A nanobody against a Carboxydocella anti-anti-sigma factor

The binder covers a surface of the Carboxydocella anti-anti-sigma factor where loops lie beside a helix. The loops offer aspartates and hydrophobic side chains, while the helix presents isoleucine and leucines bordered by glutamate and glutamine. All structures and outcomes here are computed, and none is an experimental measurement.

Target sequence: MLQVEKERLGERALIKISGALDLGTADAFKQQLVPLLLGETEVVFNFCGVKFIDSTGMGAVLDFLEELTLLGVTVTGWEIGPTLFEILQLLGMVVPAENGWVLKATDKEIPLALVCRDQ

Starting nanobody: QVQLQESGGGLVQAGGSLRLSCAASGSSFIFIASGWYRQAPGKQRELLASIRSDGTTKYADSVKDRFTISRDNAKNTVYLQINSLKPEDTAVYYCNSLYLNSNGYLATYWGQGTQVTVSS

This is the structural model for those sequences.
């Protein structure tokens, strides 16, 4: 139901997440990600394959962003689909910036690297 | 399944006002948030105003002093009051609403749009 994969982007890692982010997968999301991030300093998250999300799944992602700071990992960008973008925009968490969009879901502003086409 | 129907558009003289409505039907889904967008020919769709289930509202700077978003919970209808209309406000206006569906997932729904045309 939830899949997490890591790919190498030069000195950064691309973490691909697909399936459902919900009450049943929130713990698995965190447990699968921590080992993949050990030794990484910069990552990009790709949520383009996430088809379903509930409030628990959204909360888990946002809480995990704070945990990444403790792990010494900098998120340099998010790649998200149009449905997640619309959700975040309506919640006031995605705002326009000079060169596109930024996520303001935490104390940090994270640039959006790509809005994926609906597949 | 939620269906959204916009209404209240039309032809209006500059300086005039319209009240746009976005009525939801078709389910007992839980309302989370809604927003009014517009798209003029050749331009990208832009968010003008949003309202959350707790009543919190936000506005784009370009419309902050002229537009007011509100919601009637009993009627499941979101309104956009648009005042002091200018020819540059001419566009198709869309509502988009965020709900928890019957499976507990977050989902967005778009209306079909309503045309607002402002003559000088």
């Amino acid at each position: 139901m939830l899949q997490v994969e890591k790919e190498r982007l030069g000195e950064r890692a691309l973490i691909k997440i697909s399936g459902a982010l919900d009450l049943g997968t929130a713990d698995a999301f965190k447990q699968q990600l921590v080992p993949l991030l050990l030794g990484e300093t910069e990552v990009v998250f790709n949520f383009c394959g996430v088809k379903f999300i509930d409030s628990t799944g959204m909360g888990a992602v946002l809480d995990f962003l704070e945990e990444l700071t403790l792990l010494g990992v900098t998120v340099t960008g998010w790649e998200i689909g149009p449905t997640l973008f619309e959700i975040l925009q309506l919640l006031g968490m995605v705002v326009p910036a000079e060169n596109g969009w930024v996520l303001k879901a935490t104390d940090k502003e994270i640039p959006l690297a790509l809005v994926c086409r609906d597949q | 399944q939620v269906q959204l129907q916009e209404s209240g558009g039309g032809l209006v003289q500059a300086g005039g006002s319209l009240r746009l409505s976005c009525a939801a039907s078709g389910s007992s889904f839980i309302f989370i948030a809604s927003g009014w967008y517009r798209q003029a020919p050749g331009k990208q769709r832009e968010l003008l105003a949003s309202i959350r289930s707790d009543g919190t509202t936000k506005y784009a700077d370009s419309v902050k002093d002229r537009f007011t978003i509100s919601r009637d919970n009993a009627k499941n209808t979101v309104y956009l009051q648009i005042n002091s209309l200018k020819p540059e406000d001419t566009a198709v206006y869309y509502c988009n609403s965020l709900y928890l569906n019957s499976n507990g997932y977050l989902a967005t729904y778009w209306g079909q749009g309503t045309q607002v045309t402002v003559s000088s």

Numbering runs sequentially along each chain, without an antibody scheme. In the binder's CDR3, Tyr105 and Leu106 lie against the target's loops, and Leu98 rests on target Ile87 and Leu91. Binder Thr108 and framework Trp110 hydrogen-bond to target Glu86. Framework Tyr37 hydrogen-bonds to target Gln89, which binder Leu47 also touches.

Mutant 1 is Asn103→Arg + Leu106→Phe, and the modelled interface improves greatly over the start. Both changes are in CDR3, where position 103 has no lasting target contact before or after. Phe106 keeps the backbone hydrogen bond to target Ile53 and the packing against Ile53, Asp54 and Ile87, and adds Ser55. Binder Leu98 also gains target Leu90. The larger ring probably fills the space between loop and helix better, though its effect is not isolated. This mutant becomes the incumbent, the best design so far and the base for further changes.

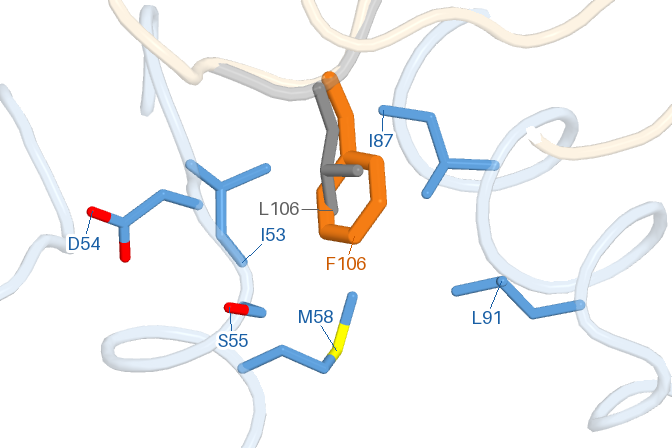
Leu106→Phe, with the old side chain gray, the new one orange, and target Ile53, Asp54, Ser55, Met58, Ile87 and Leu91 blue. Dashes in these pictures mark polar contacts in a single prediction; the text follows the consensus of the predictions, so the two can differ.

Mutant 2, Ala33→Val + Ser97→Ala, is strongly disfavored by the calculation. CDR1 position 33 still rests on target Leu90, CDR3 position 97 still grazes it, and binder Tyr37 now reaches it too. These contacts do not explain the loss.

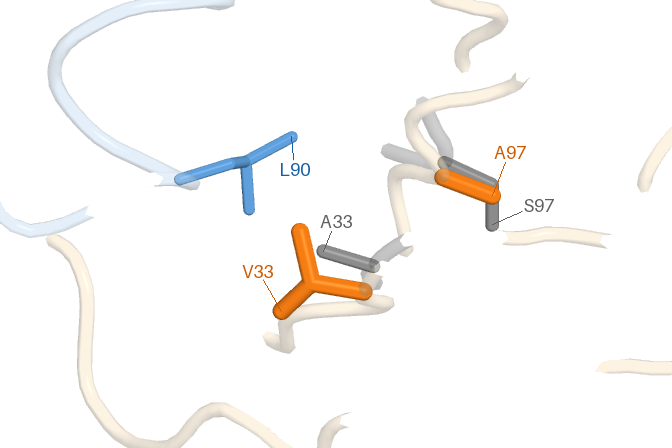
Ala33→Val + Ser97→Ala beside target Leu90.

With mutant 3, Asn96→Ile + Gly104→Tyr + Thr108→Ile, the modelled interface deteriorates sharply. In the incumbent's CDR3, Asn96 brushes target Glu86 and Leu90, Gly104 brushes Asp54, and Thr108 hydrogen-bonds to Glu86. Isoleucine cannot supply that side-chain bond, which may contribute, but the mutant cannot be placed reliably on the target.

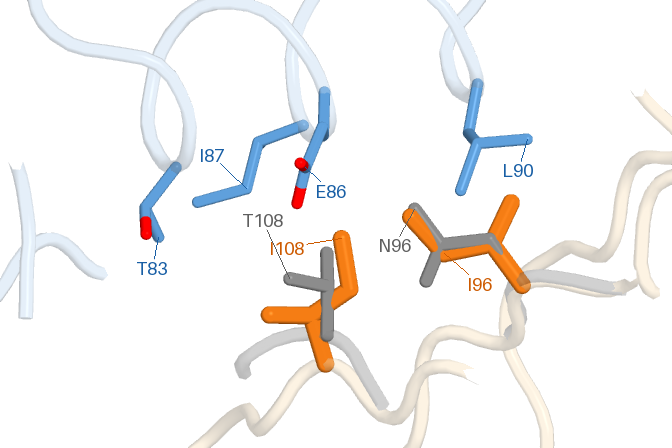
Thr108→Ile + Asn96→Ile laid onto the incumbent's pose, near target Thr83, Glu86, Ile87 and Leu90.

Mutant 4 carries Ala33→Phe + Arg52→Gln + Gly104→Arg and is heavily disfavored. Beforehand, binder Ala33 sits against target Leu90, CDR2 Arg52 skims Leu90 and Leu91, and Gly104 skims Asp54. The new contacts are too uncertain to read. A phenyl ring may simply be too large for the space alanine occupies.

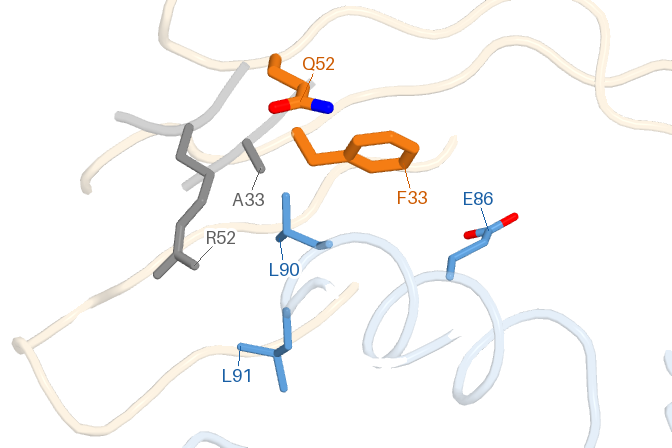
Ala33→Phe + Arg52→Gln with target Glu86, Leu90 and Leu91.

Mutant 5, Ser34→Thr + Arg52→Leu + Asn101→Asp, is favored by the calculation. CDR1 position 34 grazes target Leu90 as before, binder Leu52 keeps a light touch on Leu90 but not Leu91, and CDR3 position 101 remains without steady contact. Binder Tyr37 gains packing against Leu90. Removing a charge beside the target's leucines could help, although the contacts change little. The incumbent takes on all three changes.

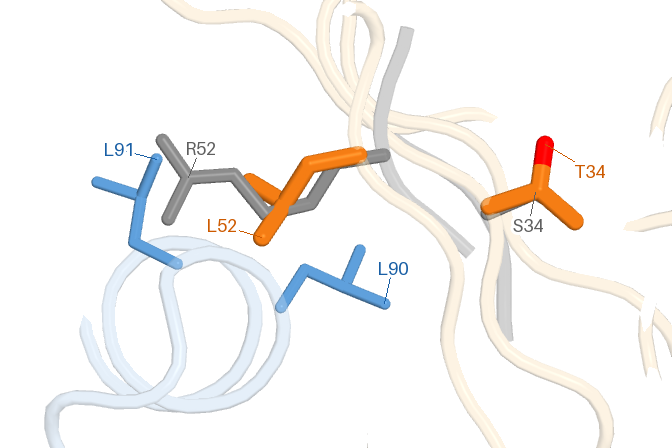
Arg52→Leu + Ser34→Thr near target Leu90 and Leu91.

In mutant 6, Ala33→Pro + Tyr105→His + Phe106→Val, the modelled interface deteriorates severely. The incumbent's Tyr105 hydrogen-bonds to target Asp22 and lies against Asp22, Phe52, Ile53 and Asp54, while its Phe106 by now also reaches target Met58 and Leu91. No dependable pose emerges for the mutant. Smaller side chains probably cover this surface poorly, and proline may distort the binder's backbone beside target Leu90.

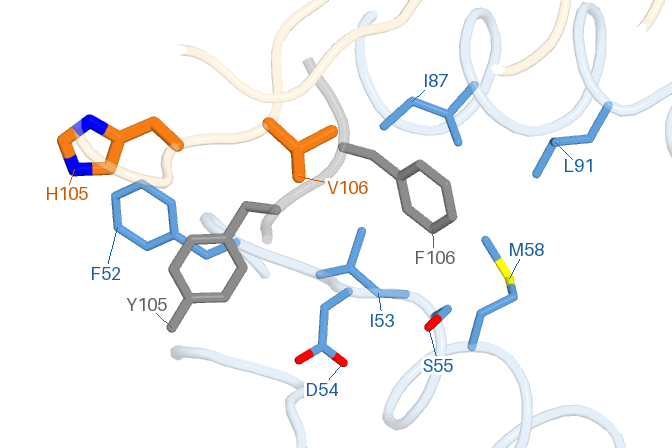
Phe106→Val + Tyr105→His overlaid on the incumbent's pose, with target residues including Phe52, Ile53, Asp54, Met58 and Ile87.

Mutant 7 combines Asn96→Lys + Tyr105→Leu, and the calculation strongly disfavors it. Its position on the target is unresolved. Leucine lacks the ring and hydroxyl that binder Tyr105 presents to target Phe52 and Asp22, and lysine puts a charge where binder Asn96 now rests on target Leu90. Either could be costly.

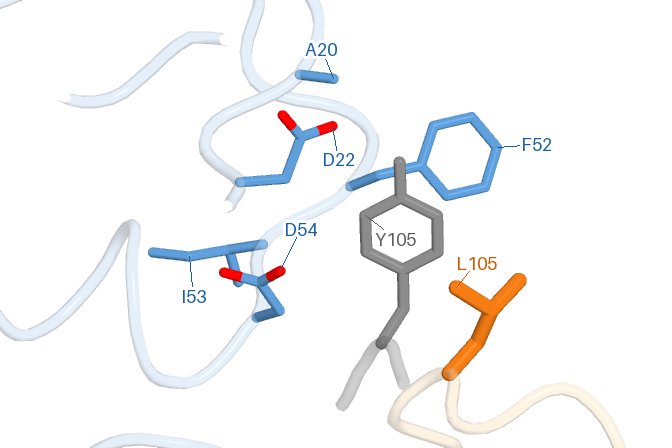
Tyr105→Leu laid onto the incumbent's pose, among target Ala20, Asp22, Phe52, Ile53 and Asp54.

Mutant 8, Thr34→Leu + Asn96→His, is disfavored by a wide margin. Binder position 34 still only grazes target Leu90, His96 packs against Glu86 as well as Leu90, and binder Arg103 reaches target Phe52. However, binder Thr108 and Trp110 lose their hydrogen bonds to Glu86. Added bulk may disturb the polar arrangement around this glutamate.

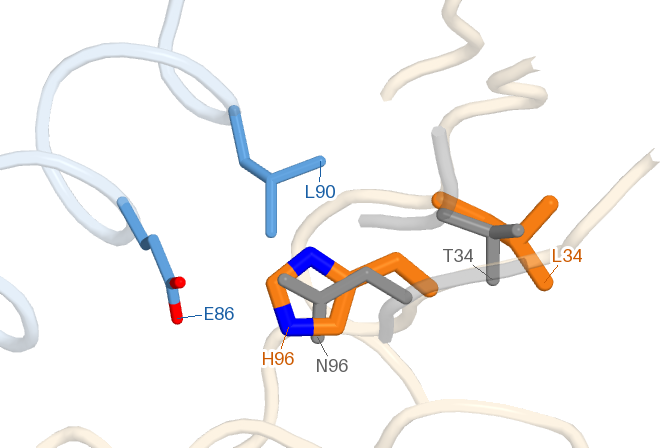
Asn96→His + Thr34→Leu beside target Glu86 and Leu90.

For mutant 9, Leu52→Phe + Asn96→Met + Ser97→Gly, the modelled interface deteriorates greatly. The binder's new Phe52 meets target Leu91, Met96 adds Glu86 to the Leu90 contact, and Gly97 loses the faint touch on Leu90. Binder Leu47 and Thr108 gain packing, but Tyr37 leaves Leu90, and the hydrogen bonds from Tyr37 to target Gln89 and Thr108 to target Glu86 disappear. Extra nonpolar contact seems a poor trade for those bonds.

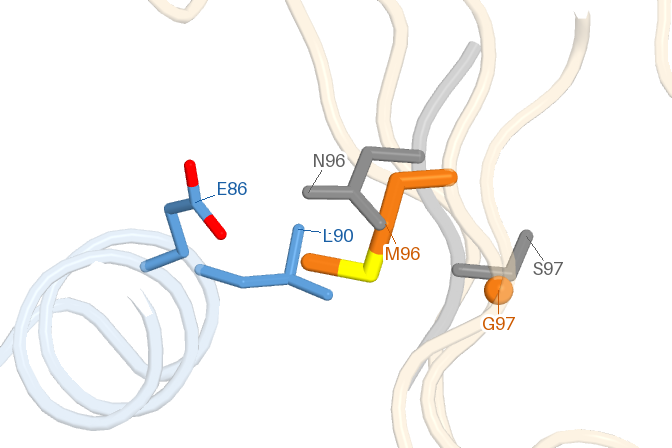
Asn96→Met + Ser97→Gly with target Glu86 and Leu90.

With mutant 10, Ile30→Thr + Leu100→Ala + Gly104→Asn, the modelled interface improves. CDR1 position 30 and CDR3 position 100 have no stable target contact in either form, and Asn104 brushes target Asp54 as glycine does. Binder Tyr37 loses its packing against target Leu90. The contacts leave the gain unexplained, though an effect on loop shape is possible. All three changes pass into the incumbent.

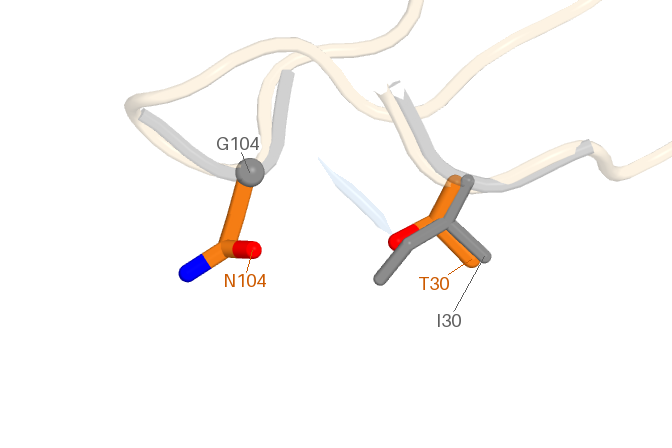
Gly104→Asn + Ile30→Thr, with no target residue near enough to draw.

Mutant 11, Asn104→Gly + Phe106→Leu + Ala107→Gly, is disfavored. Binder Leu106 keeps the backbone bond to target Ile53 but gives up Ser55, Met58 and Leu91. Binder Gly104 skims target Ile53 through Ser55, and position 107 still has no steady contact. Elsewhere, binder Leu98 loses target Leu90, while Thr108 gains packing against Glu86 and Ile87. This roughly mirrors mutant 1 and supports a role for the ring at 106.

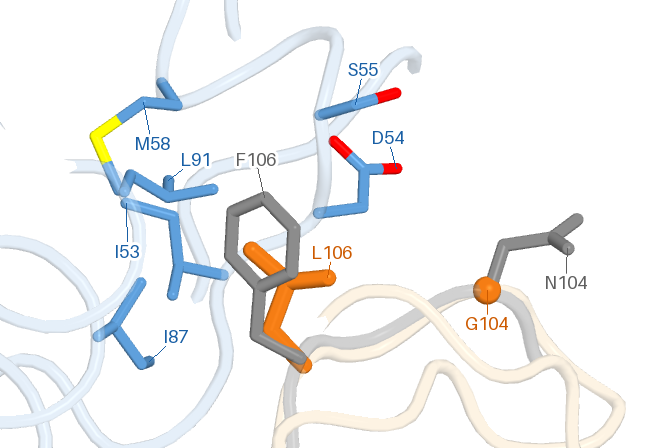
Phe106→Leu + Asn104→Gly among target Ile53, Asp54, Ser55, Met58, Ile87 and Leu91.

Mutant 12 is Thr34→Val + Ser97→Tyr + Thr108→Ile, and the modelled interface deteriorates. Binder Val34 still grazes target Leu90, whereas Tyr97 does not. Ile108 trades the hydrogen bond to target Glu86 for packing against Glu86, Ile87 and Leu90. Also lost are the bonds from binder Tyr37 to Gln89, Trp110 to Glu86, and CDR2 Lys58 to the backbone of target Gly92. Again, packing appears not to replace polar contacts.

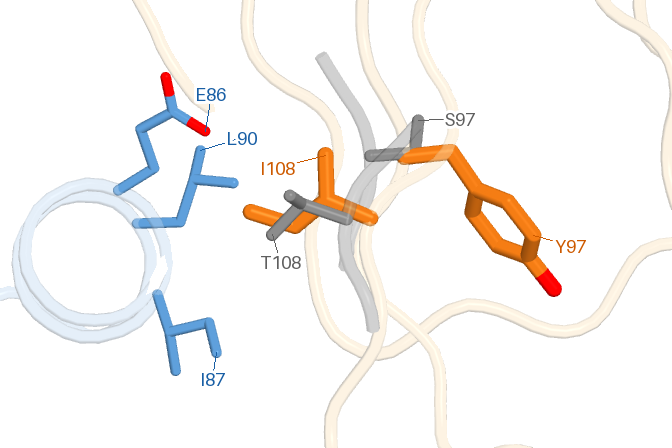
Thr108→Ile + Ser97→Tyr near target Glu86, Ile87 and Leu90.

Mutant 13, Asn104→Gly + Tyr105→Phe + Phe106→Gly, is strongly disfavored by the calculation. No trustworthy pose results. Binder position 104 has little contact to lose, but Phe105 lacks the hydroxyl for target Asp22, and Gly106 removes the ring spanning target Ile53 and Ile87. The glycines may also loosen CDR3.

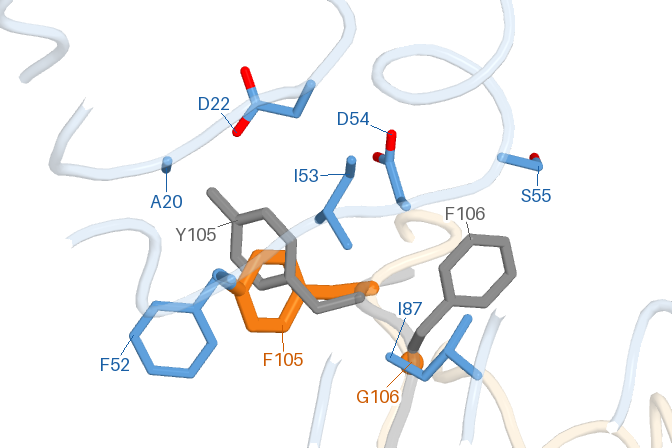
Tyr105→Phe + Phe106→Gly with target residues including Asp22, Phe52, Ile53, Asp54 and Ile87.

In mutant 14, Lys58→Gln + Asn96→Tyr + Thr108→Ser, the modelled interface deteriorates. Binder Gln58 merely brushes target Gly92 in place of a hydrogen bond, and Ser108 leaves target Glu86 for a faint touch on Thr83. Tyr96 presses on target Glu86 and Leu90, which the incumbent's asparagine only skims. Binder Leu98 loses Leu90 and Phe106 loses Leu91, so both polar and nonpolar losses may contribute.

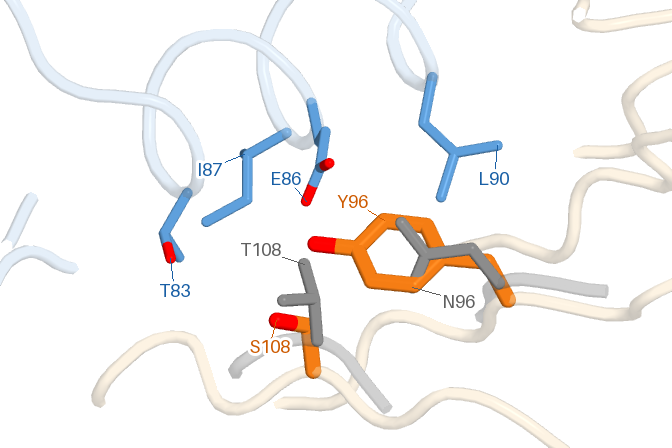
Asn96→Tyr + Thr108→Ser beside target Thr83, Glu86, Ile87 and Leu90.

Mutant 15 brings Ser97→Asp + Leu98→Met + Asn104→Asp and is heavily disfavored. The incumbent's Leu98 nestles against target Ile87, Leu90 and Leu91, while the mutant's placement is uncertain. Methionine may fit that patch less well, and the new aspartates would put charges near target Leu90 and the already acidic Asp54.

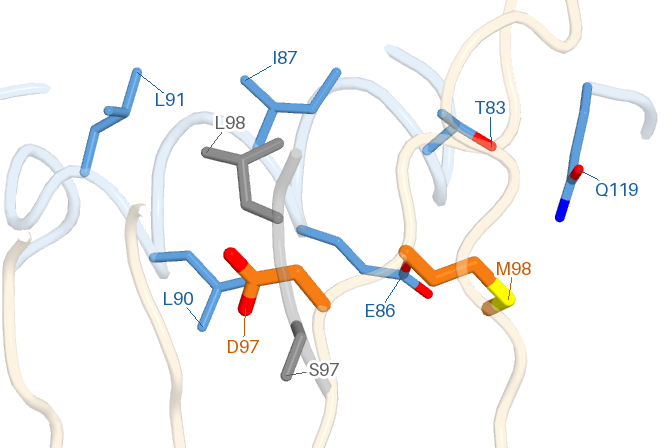
Leu98→Met + Ser97→Asp overlaid on the incumbent's pose, with target residues including Glu86, Ile87, Leu90 and Leu91.

With mutant 16, Leu98→Asn + Arg103→Ser, the modelled interface deteriorates sharply. Binder Asn98 retains target Ile87 but loses Leu90 and Leu91, and Ser103 drops a light contact with target Phe52. The binder shifts, and its Lys58 no longer bonds to target Gly92. A polar amide is probably a poor partner for this hydrophobic face of the helix.

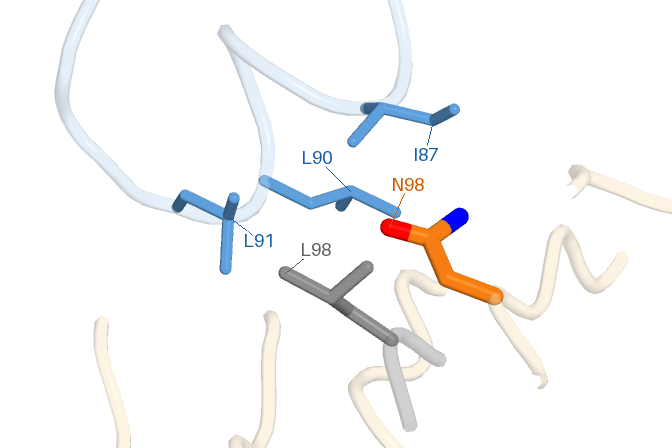
Leu98→Asn with target Ile87, Leu90 and Leu91.

The best design overall is mutant 10, which the calculation strongly favors over the start. It carries Ile30→Thr + Ser34→Thr + Arg52→Leu + Leu100→Ala + Asn101→Asp + Asn103→Arg + Gly104→Asn + Leu106→Phe.

Final nanobody: QVQLQESGGGLVQAGGSLRLSCAASGSSFTFIATGWYRQAPGKQRELLASILSDGTTKYADSVKDRFTISRDNAKNTVYLQINSLKPEDTAVYYCNSLYADSRNYFATYWGQGTQVTVSS

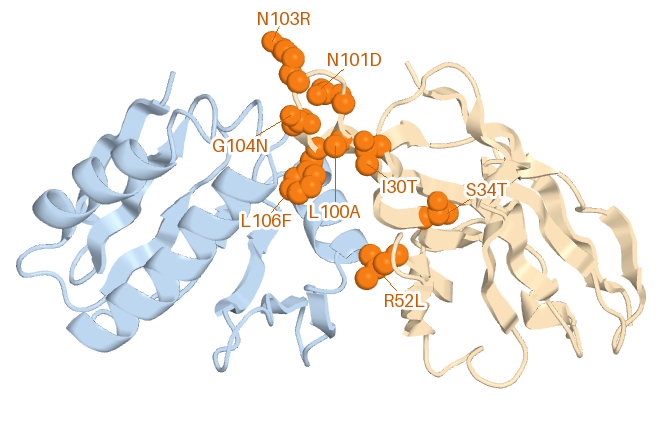
The final complex, with the target pale blue, the binder pale orange and side chains that differ from the start as orange spheres.

The predictions favor a binder whose CDR3 bridges the target's loops and helix, though every mutant combines changes and single-position preferences are inferred. At binder position 105 they favor tyrosine, with its ring against target Phe52 and a hydrogen bond to Asp22. At 106 they favor phenylalanine, paired through its backbone with target Ile53 and reaching Met58, Ile87 and Leu91. At 98 they favor leucine against target Ile87, Leu90 and Leu91.

Around this core, the favored design has hydrogen-bond donors: binder Thr108 and Trp110 for target Glu86, Tyr37 for Gln89, and Lys58 for the Gly92 backbone. Beside target Leu90 it keeps the compact Ala33, Asn96 and Ser97, and every mutant replacing one of them is disfavored. The predictions argue against adding bulk or charge at those positions, shrinking the aromatic pair at 105 and 106, making 98 polar, or gaining packing at the expense of the surrounding hydrogen bonds.